Client: The target is an acyl-CoA thioester hydrolase from Bacteroidota.

Target sequence: MATIHLQDFKFSIPLSIRWNDLDPLNHVNNVYYFEYFQMGRGYYMPTACPKWDWTKHMFVIAHIECDYFKELKLTAAKPTIKLRTSSLGEKSFEIEYLITSLDKENNEVIHAKGKSIQVLIDTTLGKSIEIPDWLREAIMDYEPAL

Starting binder: SLLSKEEEEYYRRIIRKILKNFKGDLLSEEEIEEIVDEMIEILKEEPLPQEPIAQILFNYLKEKFKNKN

Folding the sequences together gives this model.
């Protein structure tokens, strides 16, 4: 199992788990983790890059995956989603996700790890473009582990 | 409806901005408002953050214009 470096994730937000997210065994249904990733990206992008504007800038998801380590319940203490950019390519970048909570001893428990590949799109031409310098520089400044 | 009046007006403003930024030169004002109305009906049943809204609109416009030169 690859080592997960929690300290590399400086961006996090509280995760809102709804009872409608639960499967019949009272665990978060696996498909809702991708909705949590999407919600996290919504806040992450303008935070990592203040010029990012969802009405002007867009990417498509070329790949997304989730590894599940421990069931997540509605009663989880301080459920949290963490995001970081783990790689910058020419036209694409990779985001890693962690979904965590706290155990009784206040230690972080990792419930899931995700990864997605975003490809930048020129919204007027409808085709992929190179990551512009303003976006690349902002992500590099925000993510010192790159 | 899961949208308040204020939320609906916010979404209408956002959708118009996206459409004008993506394909504003290729859409009449009537077409823009038709797309806005359709998207609002979707959001009334399930509100979405801006990323999936932009992706839905991008995919819609791409399909709409794929056979036009």
């Amino acid at each position: 199992m690859a080592t997960i470096h929690l300290q590399d994730f400086k961006f996090s937000i509280p995760l809102s788990i709804r009872w409608n997210d639960l499967d019949p065994l009272n665990h978060v249904n696996n498909v809702y983790y991708f909705e949590y990733f999407q919600m996290g990206r919504g806040y992450y992008m303008p935070t990592a890059c203040p010029k990012w504007d969802w009405t002007k800038h867009m990417f498509v998801i070329a790949h997304i995956e989730c590894d599940y380590f421990k069931e997540l319940k509605l009663t989880a203490a301080k459920p949290t989603i963490k995001l970081r950019t783990s790689s910058l390519g020419e036209k694409s970048f990779e985001i890693e996700y962690l979904i965590t909570s706290l155990d009784k001893e206040n230690n972080e428990v990792i419930h899931a790890k995700g990864k997605s590949i975003q490809v930048l799109i020129d919204t007027t031409l409808g085709k992929s473009i190179e990551i512009p310098d303003w976006l690349r520089e902002a992500i590099m400044d925000y993510e010192p582990a790159l | 409806s899961l949208l308040s009046k204020e939320e609906e007006e916010y979404y209408r403003r956002i959708i118009r901005k996206i459409l004008k930024n993506f394909k504003g030169d290729l859409l009449s004002e009537e077409e823009i408002e038709e797309i806005v109305d359709e998207m609002i009906e979707i959001l009334k049943e399930e509100p979405l953050p801006q990323e999936p809204i932009a992706q839905i609109l991008f995919n819609y416009l791409k399909e709409k214009f794929k056979n036009k030169n």

Consultant: Every structure and every shift in binding here is a computed prediction, not a measurement.

Client: Would Ala54Ile leave the binder holding the target any differently from the starting design?

Consultant: Yes, far more weakly, by prediction. Binder Ala54, on helix 3, only grazes the target's Trp54 and Met58, and with isoleucine no reliable bound arrangement emerges. Isoleucine branches close to the backbone, so it may put rigid bulk where this spot cannot take it. The starting design remains the incumbent, our best so far.

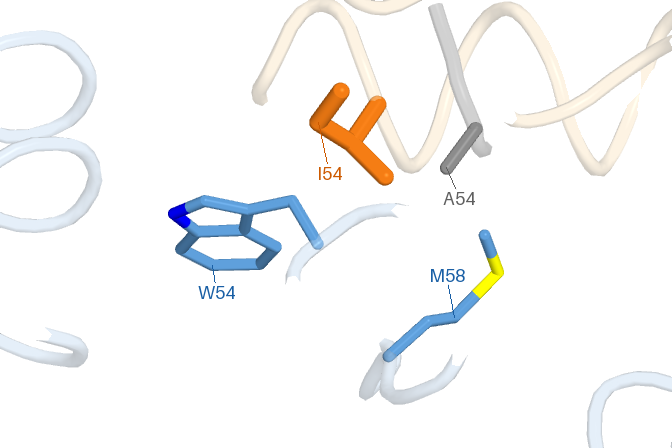
Binder Ala54Ile beside target Trp54 and Met58, with the old side chain gray, the new one orange and target residues blue. Each close-up shows one of several predicted models, with close polar atoms joined by dashes; some don't hold up in repeat predictions, and the text doesn't count them.

Client: In what direction, if any, would Lys17Glu, Phe22Gly, Lys23His and Phe58Leu together move binding?

Consultant: Sharply downward in the model. In the incumbent, Lys17 rests on target Thr55, Phe22 on target Thr123, and Lys23 hydrogen-bonds to the backbone of target Thr124. Binder Phe58 nestles against target Met58, Ile121, Thr123 and Gly126. The mutant gives up two aromatic rings, reverses a charge and cannot be placed with confidence, but no single mutation can take the blame.

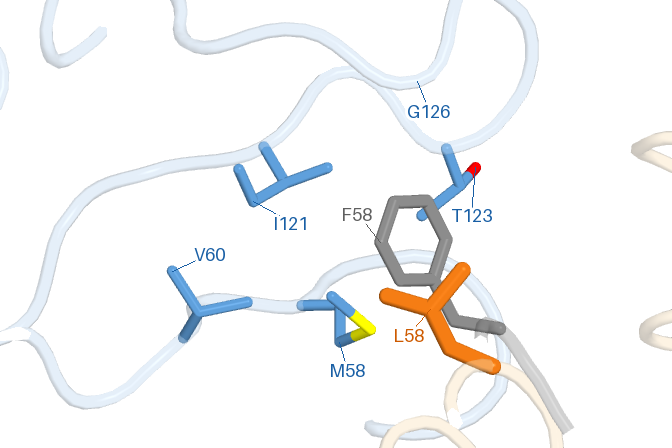
Phe58Leu, overlaid on the incumbent's pose, near target Met58, Val60, Ile121, Thr123 and Gly126.

Client: How does Ile18Thr look for binding?

Consultant: Poor; predicted binding deteriorates greatly. Binder Ile18 lies against target Thr55, as do its helix 1 neighbors Ile14 and Lys17. Threonine is smaller and more polar, so it probably weakens that nonpolar cradle, though the mutant's placement is too uncertain to show this.

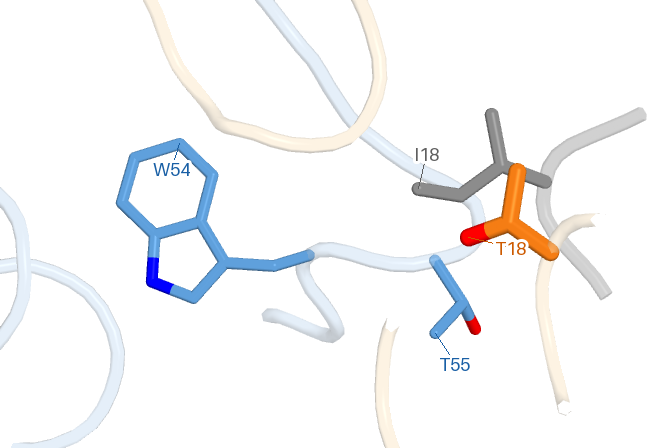
Ile18Thr beside target Trp54 and Thr55.

Client: Tell me plainly whether combining Lys17His, Ile18Tyr, Asn21His and Glu51Trp helps or harms binding.

Consultant: It harms predicted binding severely, leaving no credible complex. The first three positions all meet target Thr55, with Asn21 hydrogen-bonding to its backbone. On helix 3, binder Glu51 forms a salt bridge with target Arg41 and leans on target Trp54 and Phe59. Rings may crowd both patches, and tryptophan cannot replace the negative charge.

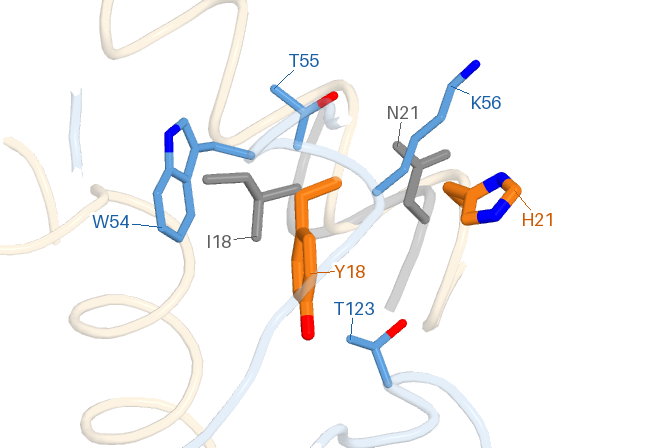
Asn21His and Ile18Tyr, overlaid on the incumbent's pose, near target Trp54, Thr55, Lys56 and Thr123.

Client: Relative to the incumbent, is the Pro52Glu mutant a tighter or a looser binder?

Consultant: Neither; computed affinity is about the same, so the incumbent stays. Binder Pro52, early in helix 3, sits against target Gln38. Glutamate only brushes that residue, but binder Pro49 now settles against it, which may compensate.

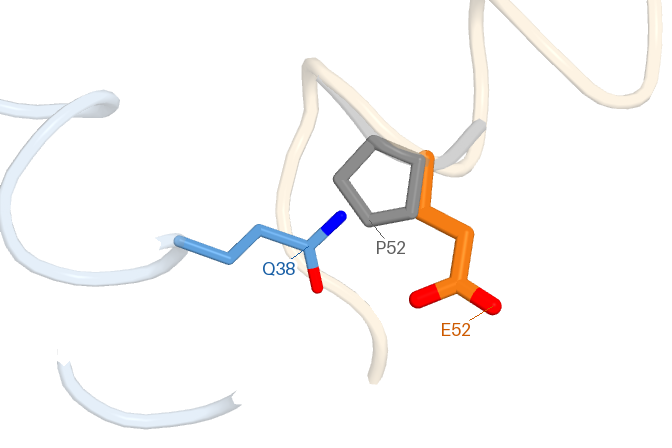
Pro52Glu beside target Gln38.

Client: Is the Phe58Val mutant predicted to improve on the incumbent?

Consultant: No, it is a large step backward, with no dependable binding mode. The binder's ring reaches from helix 3 to target Met58, Ile121, Thr123 and Gly126. Valine is hydrophobic too, but presumably too short to cover that patch.

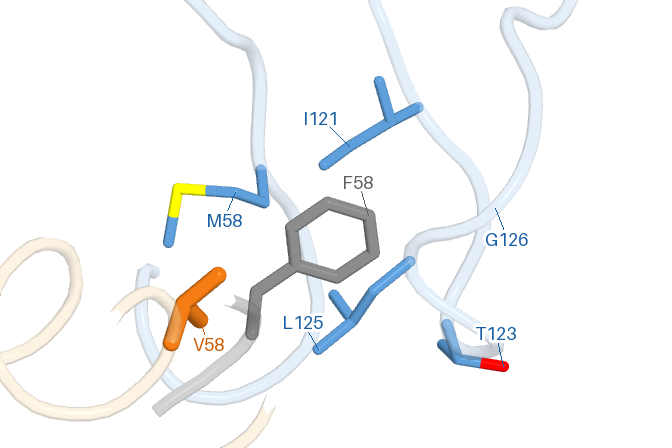
Phe58Val among target Met58, Ile121, Thr123, Leu125 and Gly126.

Client: Would Leu26Lys make the binder bind any differently from the incumbent?

Consultant: Yes, more strongly, according to the prediction. Position 26 lies in a binder loop, where neither leucine nor lysine keeps steady contact with the target, so the contacts do not explain the gain. This mutant becomes the incumbent.

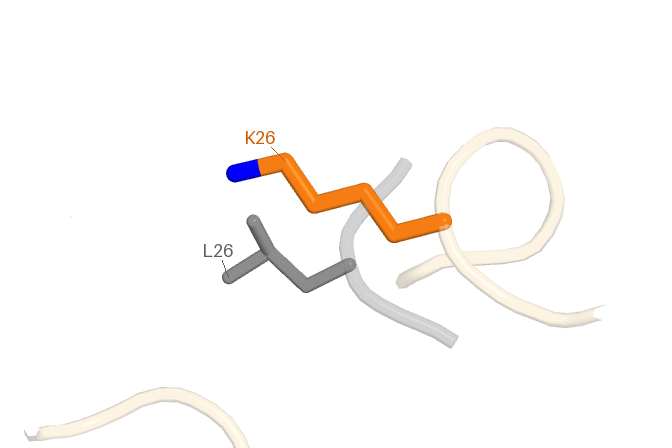
Leu26Lys, with no target residue close enough to draw.

Client: Which way, if any, would Asn21His, Glu51Met, Ala54Ser and Gln55Asp move binding?

Consultant: Steeply downward, as modelled, and the bound position becomes uncertain. Binder Gln55 touches target Met58 and hydrogen-bonds to the backbone of target Phe59; aspartate is shorter and normally cannot donate such a bond. Methionine cannot form the salt bridge to target Arg41, and histidine may disturb the bond to target Thr55. Any of these, or the serine, could contribute.

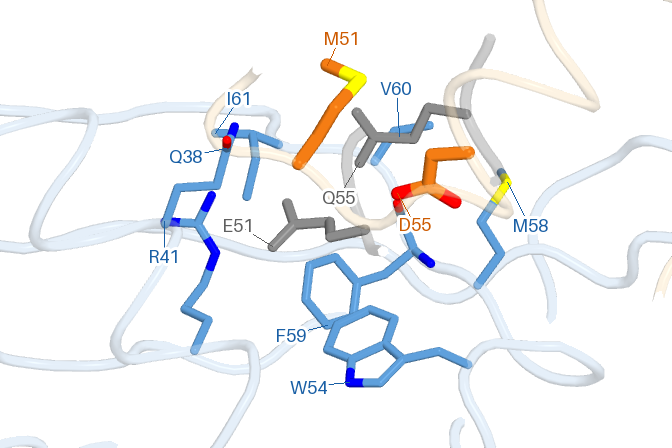
Glu51Met and Gln55Asp, overlaid on the incumbent's pose, near target residues including Arg41, Trp54, Met58 and Phe59.

Client: How does Phe58Leu look on its own?

Consultant: Poor; expected binding falls a long way, and no trustworthy complex appears. Leucine reaches farther than valine, yet also fails to stand in for phenylalanine. I infer that the patch around target Met58 and Ile121 prefers a broad, flat ring to an aliphatic side chain.

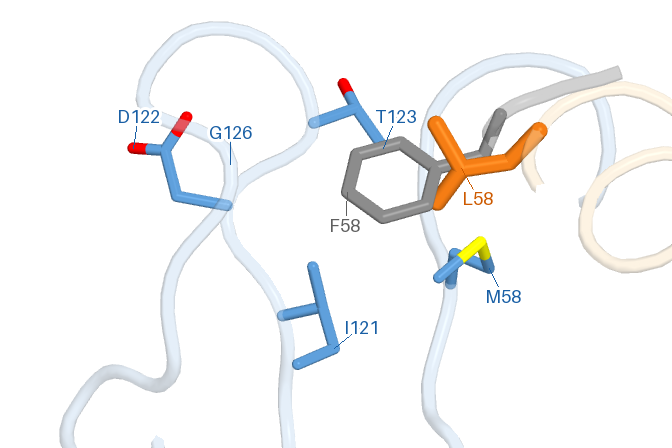
Phe58Leu, overlaid on the incumbent's pose, near target Met58, Ile121, Asp122, Thr123 and Gly126.

Client: Plainly, do Ile18Tyr, Asn21Thr, Phe58Val and Lys62Leu together help or harm?

Consultant: They harm computed binding badly, and the binder finds no convincing seat. Its Ile18 and Asn21 normally hold target Thr55, while its Lys62 only skims target Gly126. Phe58Val is damaging alone in the starting design and could be enough here, so we learn little about the other mutations.

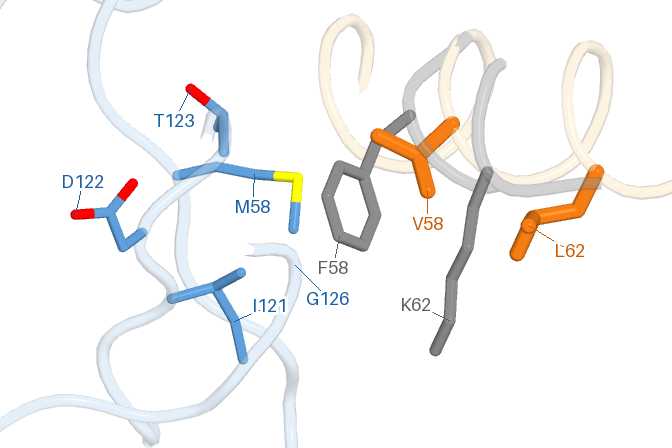
Phe58Val and Lys62Leu, overlaid on the incumbent's pose, near target Met58, Ile121, Asp122, Thr123 and Gly126.

Client: Next to the incumbent, is the Gln50Leu mutant tighter or looser?

Consultant: Tighter, by prediction. At the start of binder helix 3, both glutamine and leucine lie against target Trp54, but nonpolar leucine is probably the better partner for the indole ring. Binder Pro49 also picks up a contact with target Met39. Gln50Leu joins Leu26Lys in the incumbent.

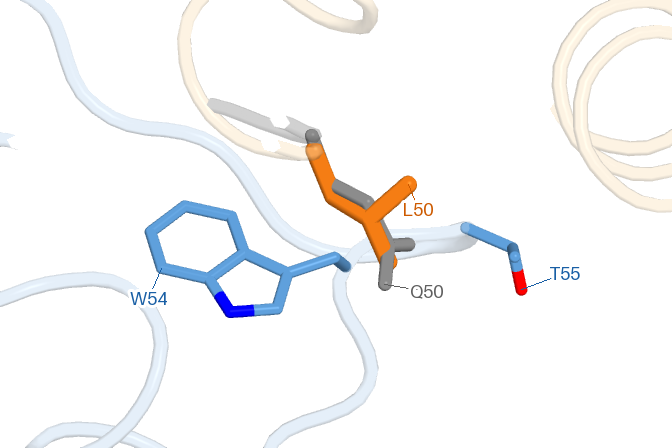
Gln50Leu beside target Trp54 and Thr55.

Client: Is a mutant with Arg13Glu, Pro52Glu, Ala54Gln and Lys68Arg predicted to be an improvement?

Consultant: Yes, an improvement, and all four are carried forward. Where alanine hardly reaches the target, binder Gln54 hydrogen-bonds to the backbone of target Trp54 and His57 and presses on target Met58. Unlike isoleucine, glutamine is slim near its base and has a polar tip, which may suit this loop.

Meanwhile, binder Gln55 loses its contacts with target Met58 and Phe59. Binder Glu52 again largely leaves target Gln38 to binder Pro49, and positions 13 and 68 have no lasting target contact before or after. Gln54 is the likeliest contributor, but this mutant does not isolate it.

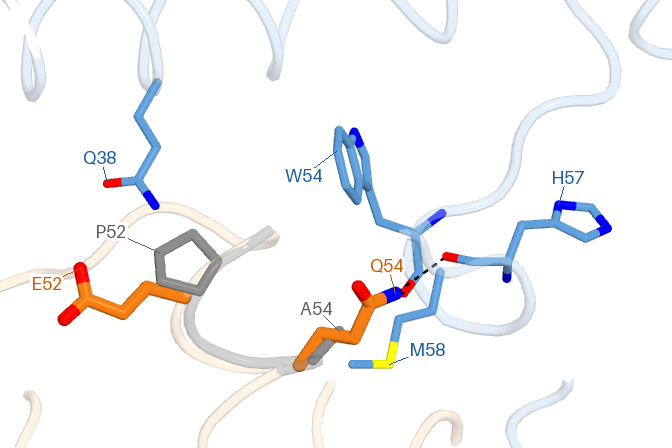
Ala54Gln and Pro52Glu with target Gln38, Trp54, His57 and Met58.

Client: Would Lys17Arg, Glu51Leu, Glu52Gln and Phe58Tyr leave binding any different from the incumbent's?

Consultant: Yes, much weaker in the model. Binder Arg17 still meets target Thr55, and Gln52 still just grazes target Gln38. Binder Leu51 contacts target Gln38, Arg41, Gly42 and Trp54, but forfeits the salt bridge and the contact with target Phe59. Binder Tyr58 keeps only target Met58, perhaps because its hydroxyl displaces the ring.

Elsewhere, binder Gln54 gains packing against target Trp54, and Pro49 leaves target Gln38. I suspect positions 51 and 58, though their effects cannot be separated.

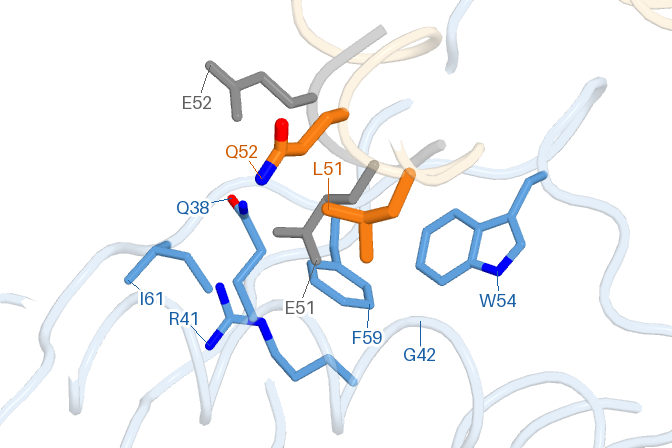
Glu51Leu and Glu52Gln with target Gln38, Arg41, Gly42, Trp54, Phe59 and Ile61.

Client: In what direction, if any, would Asn21Ala move binding?

Consultant: Downward, by prediction. In the incumbent, Asn21 fits against target Thr55 and hydrogen-bonds to both its backbone and its side chain. Alanine makes only glancing contact with target Thr55, Thr123 and Thr124. As this is the sole mutation, the missing amide and its bonds are the probable cause.

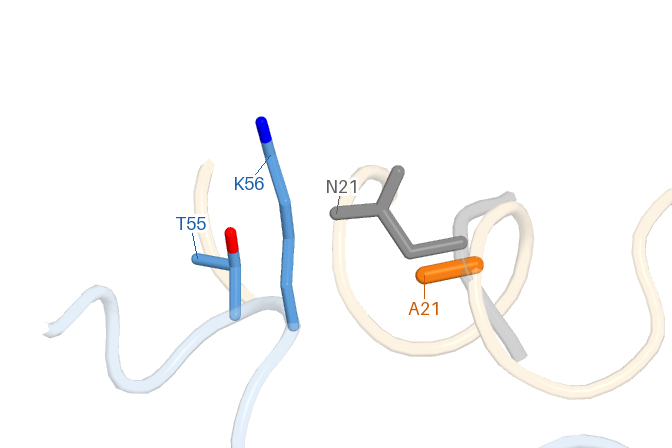
Asn21Ala beside target Thr55 and Lys56.

Client: How does Gln54Ser look for binding?

Consultant: Poor; modelled binding deteriorates. Serine scarcely reaches target Trp54 and Met58, and the bonds to the backbone of target Trp54 and His57 disappear. Binder Gln55 regains contact with target Met58 without making up the difference. This suggests that binder position 54 benefits from glutamine's reach, and that polarity alone is not enough.

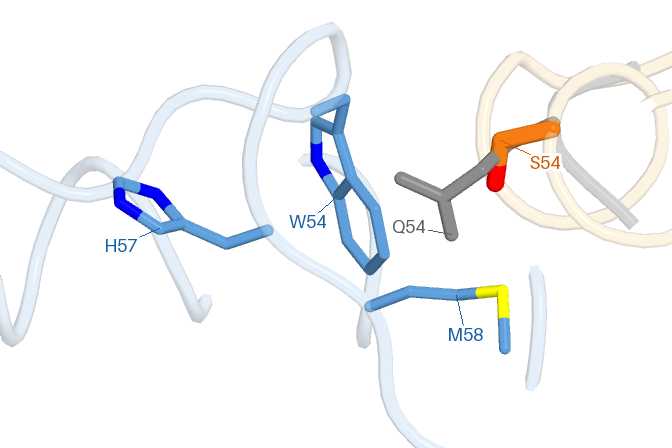
Gln54Ser with target Trp54, His57 and Met58.

Client: Tell me whether Asn21Trp, Lys23Arg, Leu50Phe and Phe58Gln together help or harm.

Consultant: They do great harm to predicted binding, and the complex is too uncertain to read. Tryptophan is unlikely to reproduce asparagine's bonds to target Thr55, and glutamine removes the ring from the patch around target Ile121. Arginine might preserve the bond to target Thr124, and phenylalanine the packing on target Trp54, but this mutant cannot tell us.

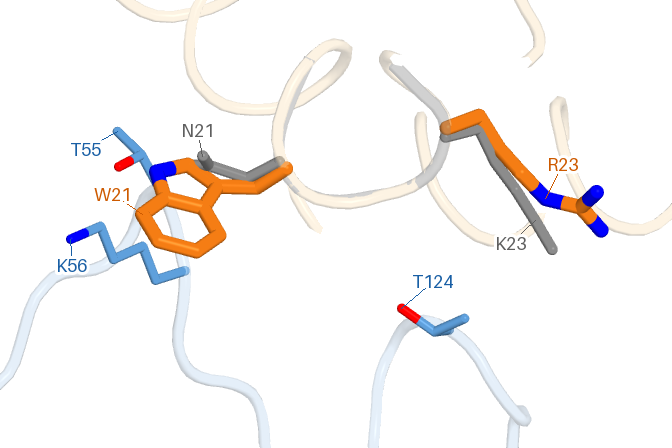
Asn21Trp and Lys23Arg, overlaid on the incumbent's pose, near target Thr55, Lys56 and Thr124.

Client: Relative to the incumbent, is a mutant with Asn21Asp, Phe22Asn, Pro49Leu and Glu51Ile tighter or looser?

Consultant: Far looser, as computed, with no well-defined bound state. In the incumbent, Phe22 lies on target Lys56 and Thr123, and the loop residue Pro49 on target Gln38. Besides altering those, the mutant removes a hydrogen-bond donor facing target Thr55 and the charge paired with target Arg41. Each one's share of the loss is unknown.

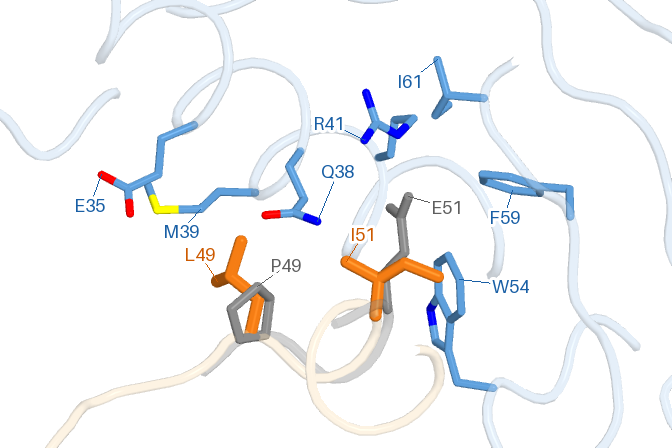
Glu51Ile and Pro49Leu, overlaid on the incumbent's pose, near target residues including Gln38, Arg41, Trp54 and Phe59.

Client: Which design comes out best overall?

Consultant: The incumbent carrying Arg13Glu, Leu26Lys, Gln50Leu, Pro52Glu, Ala54Gln and Lys68Arg. It is predicted to bind far better than the start, and its interface is modelled with confidence.

Final binder: SLLSKEEEEYYREIIRKILKNFKGDKLSEEEIEEIVDEMIEILKEEPLPLEEIQQILFNYLKEKFKNRN

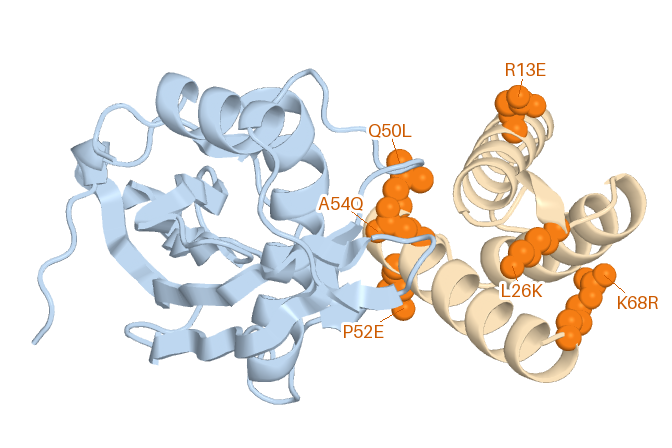
The whole final complex, with the target pale blue, the binder pale orange and side chains that differ from the start as orange spheres.

Client: So what does this target want from a binder?

Consultant: On binder helix 3, the predictions favor phenylalanine at 58, spanning target Met58, Ile121, Thr123 and Gly126; leucine at 50, against target Trp54; and glutamine at 54, reaching the backbone of target Trp54 and His57. Glutamate at 51, paired with target Arg41, also looks worth keeping, although it is only ever replaced alongside other mutations.

On helix 1, they favor surrounding target Thr55, with a nonpolar isoleucine at 18 and a hydrogen-bonding asparagine at 21. Binder Phe22 and Lys23 extend the interface to target Thr123 and Thr124, but their individual worth is untested. Lysine at binder position 26 is favored for no evident reason, and position 52 accepts proline or glutamate.

In the binder, the predictions argue against valine or leucine at 58, threonine at 18, alanine at 21, and branched isoleucine or short serine at 54. They also discourage replacing several of these anchoring residues at once.